Mutating a nanobody against a DUF3833 domain-containing protein

The starting design was a nanobody of 122 residues, set against a DUF3833 domain-containing protein from Pseudomonadota. All structures and binding outcomes described here were computed, and none was measured. Residues are numbered sequentially along each chain, not by an antibody scheme.

Target: MAGCAGPVPADYASQTPQLDLKQYFNGKLLAHGIVTDRSGQVMQRFTVQLTGTWLGDTGTLDEQFSYADGRKETRIWTLQRGADGRYTGRAADVLGDAQGQAAGNALNWRYTLRVPLDGRTWEVDFDDWMFLVDEQVMLNRAVMSKFGIRLGEVLLSFQRLPG

Starting design: QVQLQESGGGSVQPGGSLTLSCAASGYTFSLYNTGWFRQAPGKENEGVAAISSNGGTTTYADSVKGRFTISRDNAKDTVYLRMNSLKPEDTAIYYCASRYALPYFPSKYDYWGQGTQVTVSS

In silico complex, binder last:
Amino acid sequence: MAGCAGPVPADYASQTPQLDLKQYFNGKLLAHGIVTDRSGQVMQRFTVQLTGTWLGDTGTLDEQFSYADGRKETRIWTLQRGADGRYTGRAADVLGDAQGQAAGNALNWRYTLRVPLDGRTWEVDFDDWMFLVDEQVMLNRAVMSKFGIRLGEVLLSFQRLPG
Amino acid sequence: QVQLQESGGGSVQPGGSLTLSCAASGYTFSLYNTGWFRQAPGKENEGVAAISSNGGTTTYADSVKGRFTISRDNAKDTVYLRMNSLKPEDTAIYYCASRYALPYFPSKYDYWGQGTQVTVSS
Repeated sequence: MAGCAGPVPADYASQTPQLDLKQYFNGKLLAHGIVTDRSGQVMQRFTVQLTGTWLGDTGTLDEQFSYADGRKETRIWTLQRGADGRYTGRAADVLGDAQGQAAGNALNWRYTLRVPLDGRTWEVDFDDWMFLVDEQVMLNRAVMSKFGIRLGEVLLSFQRLPG
Repeated sequence: QVQLQESGGGSVQPGGSLTLSCAASGYTFSLYNTGWFRQAPGKENEGVAAISSNGGTTTYADSVKGRFTISRDNAKDTVYLRMNSLKPEDTAIYYCASRYALPYFPSKYDYWGQGTQVTVSS
């Protein structure tokens, strides 16, 4: 009776608030986050200023990162909202399409990130889970892995800004 | 073969202007942040300005804010530094350099140009 498989989005289908990325990632948001390694050591601290805009079911999410050490980075997601809570996305550092499934207050977002390290380019898999806590705040935990081996996590809190 | 080639350096009087260009080849320019650095005689290399891979974010050293403007044209694989109100303290060799634009992971400037001299003398 007890399953060992991890959760799927449908497990949260009855949970509220219902997450619609077109509604949530619309306008300005602020995020705060950390990156941890395998041992749980905090390796990076950052903020993100986000602006989401949508034309029909096509969205653009502009992410402007600021790190505690003064580095700045950007990423732009182009998002496609589909049927039945499905989403896809593209960004310059992402291989192929990111795939997403929303249900209830939850989104699972999966993608592979191109990471140049030590003179090589590594493909790092991201398994992101996002949950609305309320209509304004969403928490995000992403597991990073390579060849099925966990490398660490990204933890973020998003909040919608007035306006 | 990766190349960054600076141009536009020269000698100007204080208060003058120059525009530096940096032409990139041999890599996917639009996936990299690019910056300008300078090294004056007897001094360490310092960051002057940087621009994100998509052009959406720029940063400047305090000593050049309001006088220098960085921009990029990803269709031409080129980054520019417009330098106005030049001062003798701006005299240096100016280098462009690029680093992979990478959220969540640190990256360092791996690609460097050969430099172009800027001299501001009264």

The nanobody met two kinds of surface. Along a polar target strand, its N33 (CDR1) hydrogen-bonded to E73, its S52, N54, T57 and T59 (CDR2) lay against K72 and T74, and its R99 (CDR3) formed a salt bridge with E73. Further along CDR3, P103, Y104 and F105 reached into a largely hydrophobic patch that included the target's V35, F46, F65, V115, F126 and M144. Each variant was made from the running best and compared with it.

The first variant, P106→A in CDR3, decreased predicted affinity. Proline and alanine both only grazed the target's Q44 and R71, so the contacts did not explain the loss. Proline restricts the backbone, and it may have helped hold the neighbouring aromatic residues in place.

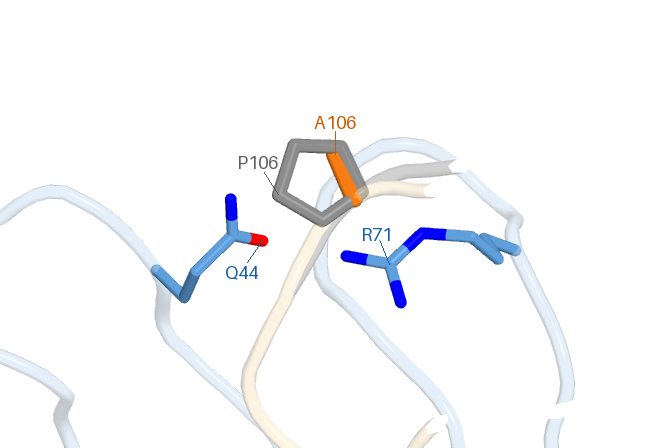
P106→A near the target's Q44 and R71, with the old side chain in gray, the new one in orange and target residues in blue. Each close-up shows one of several predicted models, with close polar atoms joined by dashes; some don't hold up in repeat predictions, and the text doesn't count them.

With S52→T in CDR2, predicted affinity increased. Serine had rested against the target's T74 alone, whereas threonine also reached K72 and E73, and the binder's F105 gained a contact with the target's V124. Threonine keeps the hydroxyl and adds a methyl group, which probably filled space against the strand. This variant became the running best.

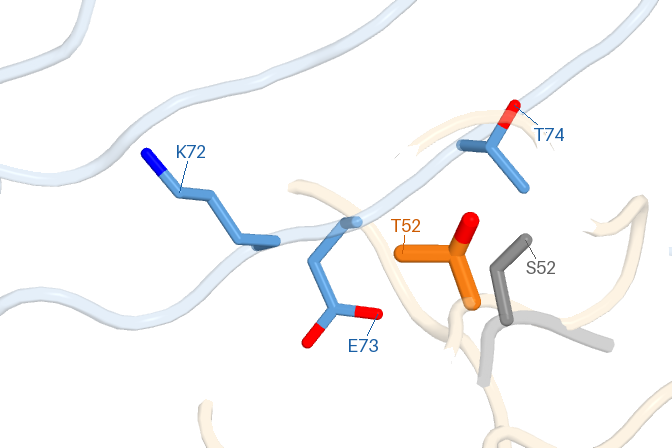
S52→T beside the target's K72, E73 and T74.

T59→V, also in CDR2, lowered predicted affinity. Valine lay against the target's K72 just as threonine had, and the binder's Y100 even gained a hydrogen bond to the backbone of the target's R114. The contacts offered no clear cause, though a hydroxyl may suit the surroundings of a lysine better than a methyl does. T59 stayed.

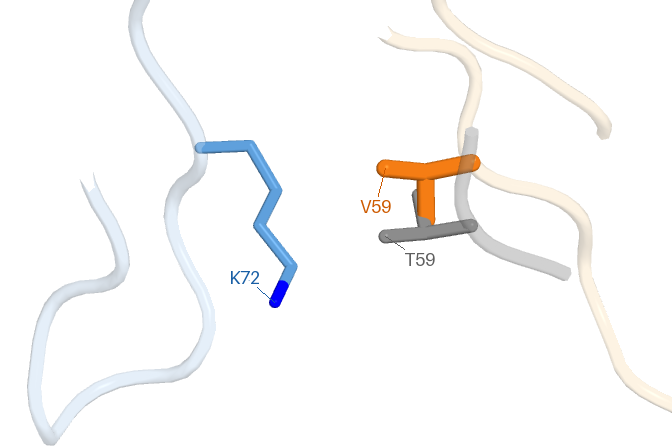
T59→V beside the target's K72.

The next variant combined T57→G in CDR2 with L102→S in CDR3, and predicted affinity rose. In the running best, T57 had hydrogen-bonded to the target's Q64 and leaned on K72, and glycine gave up both interactions. Serine at 102 kept the backbone hydrogen bond to the target's E73 but exchanged leucine's contacts with L113 and V115 for one with P116. Elsewhere, the binder's T52 gained a hydrogen bond to the target's T74, while F105 lost touch with the target's L113 and V124. Smaller side chains may have let the loops settle better, but neither mutation could be credited separately. Both were carried forward.

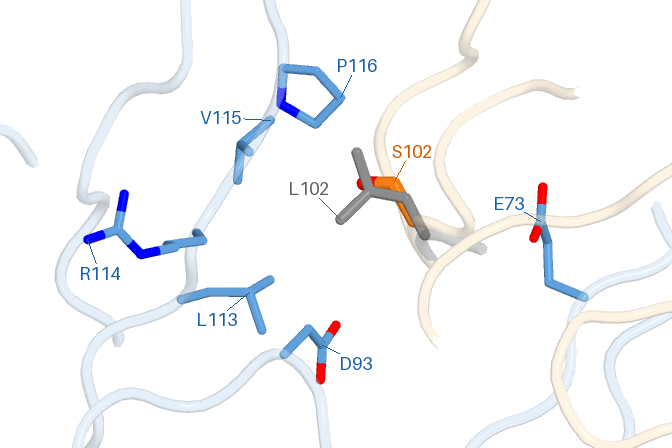
L102→S among the target's E73, L113, V115 and P116.

Predicted affinity was essentially unchanged by L31→F in CDR1. Both side chains sat against A92 in a target loop, so the larger ring found no new partner. The backbone hydrogen bond to the target's Y67 passed from the binder's Y104 to P103, and T52 lost its bond to the target's T74. The running best kept leucine.

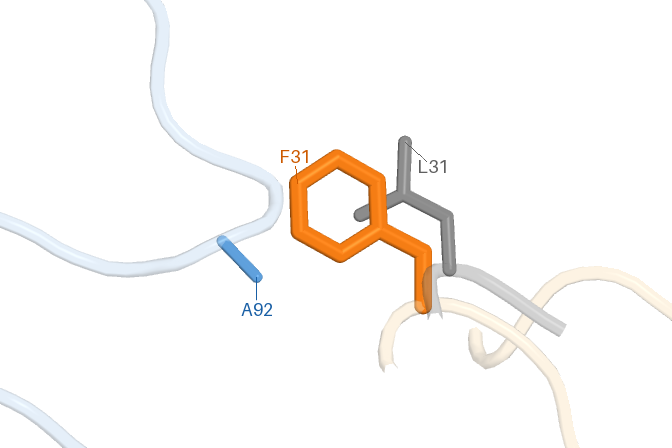
L31→F next to the target's A92.

Making Y100→W and Y104→I together in CDR3 decreased predicted affinity sharply. Tryptophan touched the same target residues as tyrosine had, R114 and P116. Isoleucine at 104 held on to the target's V35, F126 and V154, but lost F46, F65 and the hydrogen bonds to R75 and Y67. These losses made position 104 the likelier cause, since isoleucine lacks both the reach of the ring and its hydroxyl, although the pairing left this unproven. Both mutations were discarded.

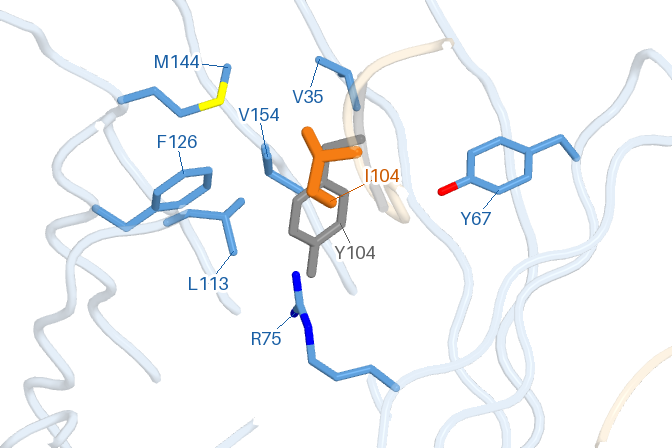
Y104→I among the target's V35, Y67, R75, F126 and V154.

N54→T in CDR2 with F105→Y in CDR3 left predicted affinity about level. Threonine kept a hydrogen bond to the target's T74, added one through the backbone and lay against T74 and I76. Tyrosine at 105 retained the target's V115 and M144 and traded F126 for P116, while the binder's Y104 lost its contact with the target's F65 and its bond to Y67. The mutations may each have been neutral or may have offset one another. Neither was kept.

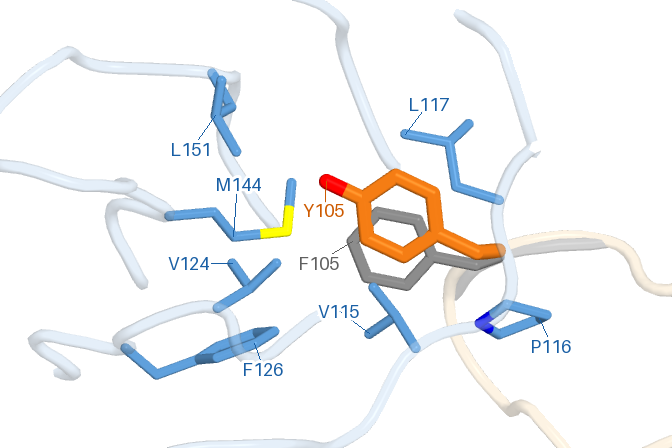
F105→Y among the target's V115, P116, F126 and M144.

A decrease in predicted affinity followed R99→K in CDR3. Arginine had made the salt bridge with the target's E73, hydrogen-bonded to the backbone of K72 and rested against R71 despite their like charges. Lysine only brushed R71 and E73. Positive charge alone was apparently not enough, probably because arginine's longer side chain and broad guanidinium group could bond to several partners at once. R99 remained.

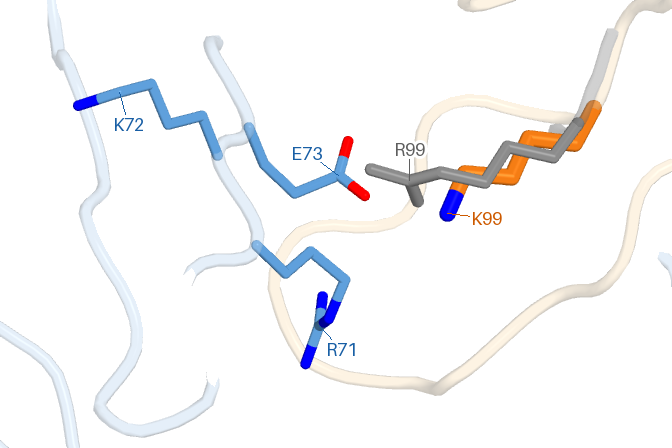
R99→K facing the target's R71, K72 and E73.

N33→S in CDR1 also reduced predicted affinity. Serine still hydrogen-bonded to the target's E73, but the binder's S102 lost its backbone bond to that glutamate, and T52 lost its bond to the target's T74. New contacts elsewhere in CDR3 evidently did not compensate. The shorter side chain may have reached E73 only at the cost of shifting its neighbours, and asparagine was retained.

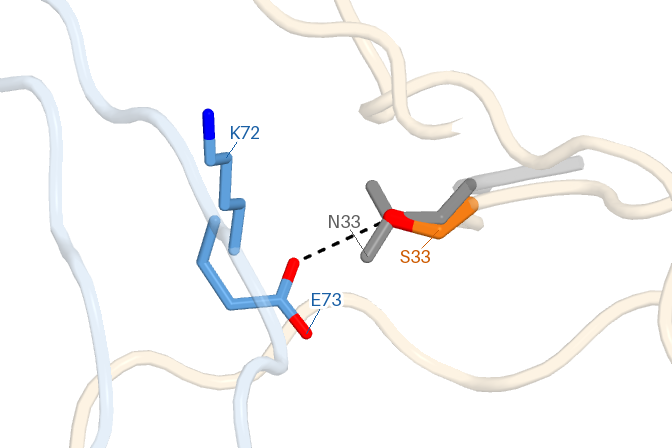
N33→S beside the target's K72 and E73.

When Y100→G was made in CDR3, predicted affinity increased. Tyrosine had lain across the target's R114 and P116, whereas glycine made only faint contact with E73 and P116. CDR1 took over that surface: the binder's L31 moved from the target's A92 to D93 and R114, and Y32 came against the target's P116. The binder's P103 and Y104 lost contact with the target's R75 and F65, respectively. Removing the ring plausibly made room for CDR1, and glycine's backbone freedom may also have helped. This became the running best.

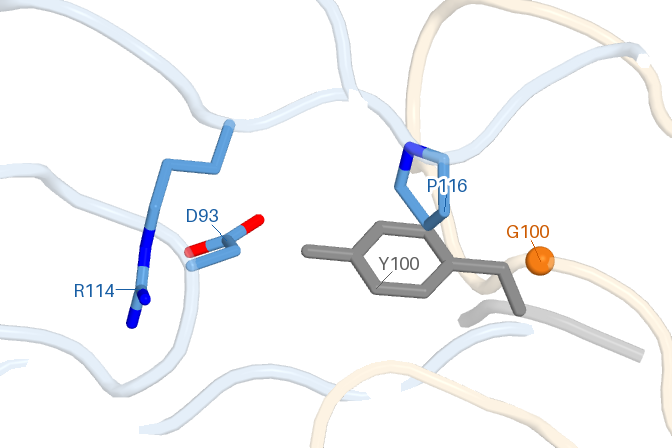
Y100→G near the target's D93, R114 and P116.

T58→V in CDR2 made no appreciable difference to predicted affinity. Either residue was only marginally within reach of the target's K72, and nothing else changed at the interface. The position seemed to contribute little, and threonine stayed.

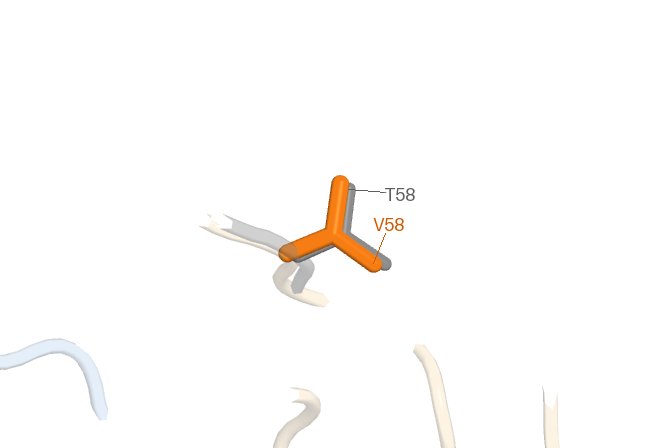
T58→V, with no target residue close enough to be drawn.

The CDR2 pair T52→S and G56→D brought a large decrease in predicted affinity. Serine kept its hydrogen bond and contact with the target's T74 but no longer reached K72 or E73. Glycine at 56 had sat lightly by the target's Q64 and T74, and aspartate put a negative charge close to the target's D62. The binder's T59 also came away from the target's K72, and S102 lost its backbone bond to E73. Serine at 52 had already fared worse than threonine, and charge repulsion probably added to the cost. The pair was dropped.

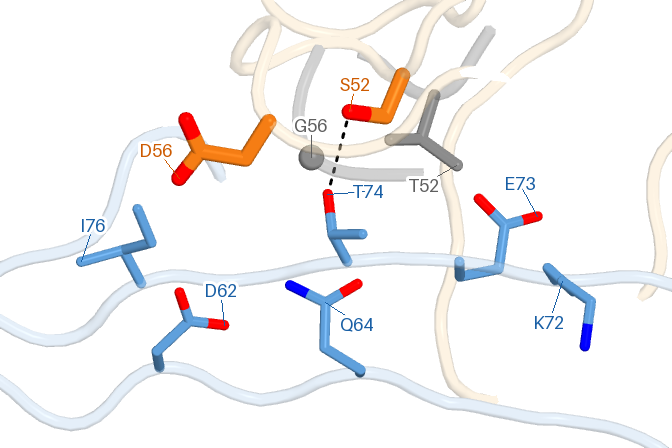
T52→S and G56→D near the target's D62, Q64, K72, E73 and T74.

G100→E in CDR3 decreased predicted affinity. Glutamate lay against the target's P116 and formed no salt bridge with nearby R114. The binder's L31 returned to the target's A92, losing D93 and R114, and Y32 left P116. This resembled the arrangement seen with tyrosine, suggesting that a sizeable side chain here kept CDR1 away. Glycine was retained.

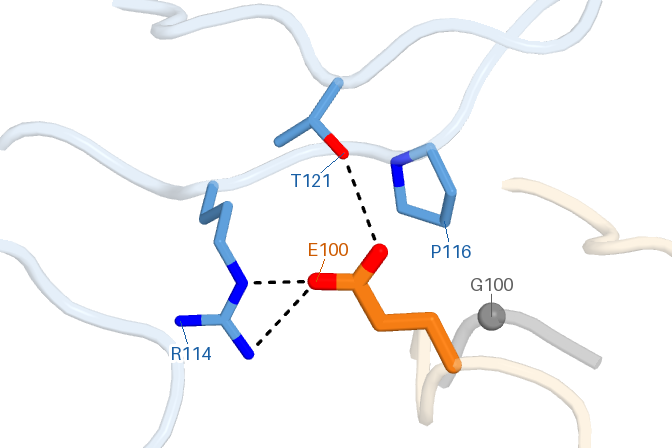
G100→E near the target's R114, P116 and T121.

Predicted affinity fell steeply with Y104→P in CDR3. Proline still touched the target's V35, F46 and V154, but lost L113, F126 and the hydrogen bond to R75. The backbone bonds from the binder's S102 and P103 to the target's E73 and Y67 also disappeared, although P103 found a new one to R75. Proline probably both underfilled the patch and reshaped the loop. Tyrosine stayed, and this single mutation showed how much rested on it.

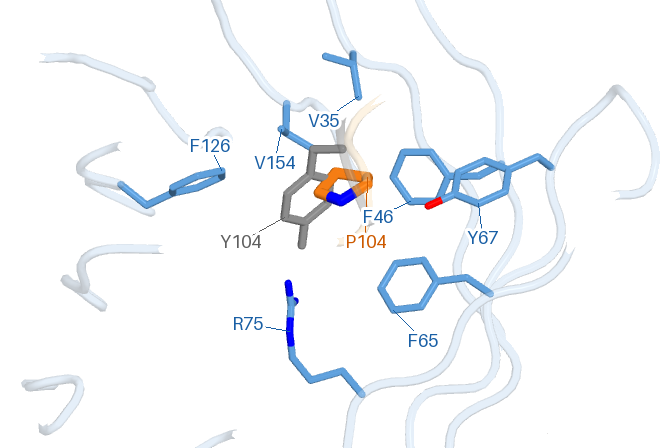
Y104→P among the target's V35, F46, R75, F126 and V154.

Combining T52→A in CDR2 with R99→K in CDR3 greatly decreased predicted affinity. Alanine gave up threonine's hydrogen bond to the target's T74 and its close fit along K72 to T74. Lysine again failed to reproduce arginine's salt bridge with the target's E73 or its bond to the K72 backbone, and the binder's T59 and S102 lost their holds on the same strand. R99→K had been costly alone, and the larger drop here suggested that alanine added to the damage. Neither was carried forward.

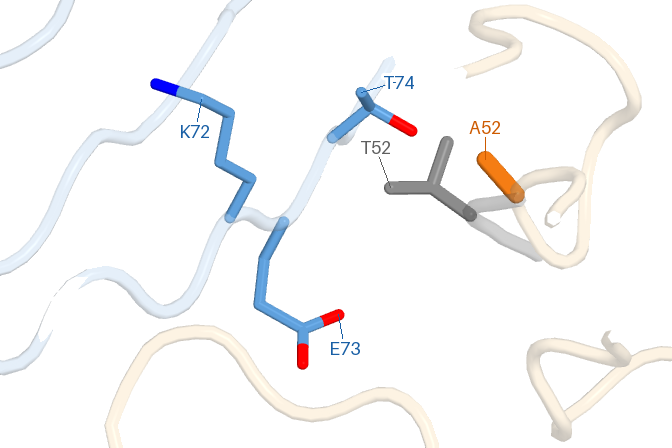
T52→A beside the target's K72, E73 and T74.

G100→S in CDR3 lowered predicted affinity. Serine lay against the target's P116 and hydrogen-bonded to its backbone, both gains over glycine. However, the binder's S102 lost its backbone bond to the target's E73, and Y104 lost contact with the target's L113. CDR1 kept its contacts this time, so crowding of that loop could not be the whole explanation at position 100. Glycine may also have allowed a CDR3 shape that other residues disfavored, and it was kept.

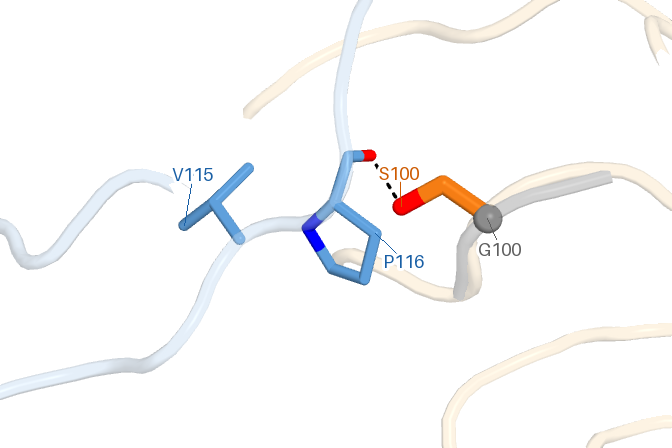
G100→S beside the target's V115 and P116.

The best design overall carried S52→T, T57→G, Y100→G and L102→S. Its predicted affinity was far higher than that of the starting design, and its interface was modelled with confidence.

Final design: QVQLQESGGGSVQPGGSLTLSCAASGYTFSLYNTGWFRQAPGKENEGVAAITSNGGGTTYADSVKGRFTISRDNAKDTVYLRMNSLKPEDTAIYYCASRGASPYFPSKYDYWGQGTQVTVSS

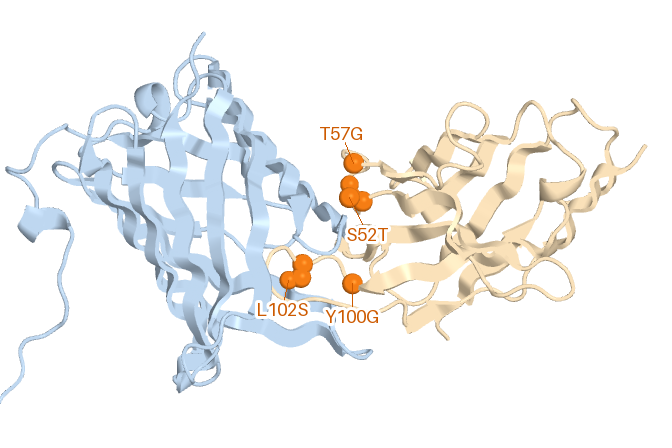
The whole final complex, with the target in pale blue, the binder in pale orange and the side chains that differ from the start as orange spheres.

Against this target, the predictions favored a binder that held both the polar strand and the hydrophobic patch. Along the target's K72 to T74, they favored arginine at binder position 99 and asparagine at 33 to engage E73, threonine at 52 to fit the strand and bond to T74, and threonine over valine at 59. In the patch, they favored tyrosine at 104, with its ring among the target's V35, F46, F126 and V154 and a hydrogen bond to R75. An aromatic residue at 105 covered the target's V115 and M144, and proline was preferred to alanine at 106.

Small residues were favored nearby: glycine at binder position 100 and, tested only as a pair, glycine at 57 with serine at 102. The changes to avoid, as modelled, were lysine at 99, smaller side chains at 33 or 52, loss of the aromatic ring at 104, a side chain at 100, and probably a negative charge at 56 facing the target's D62.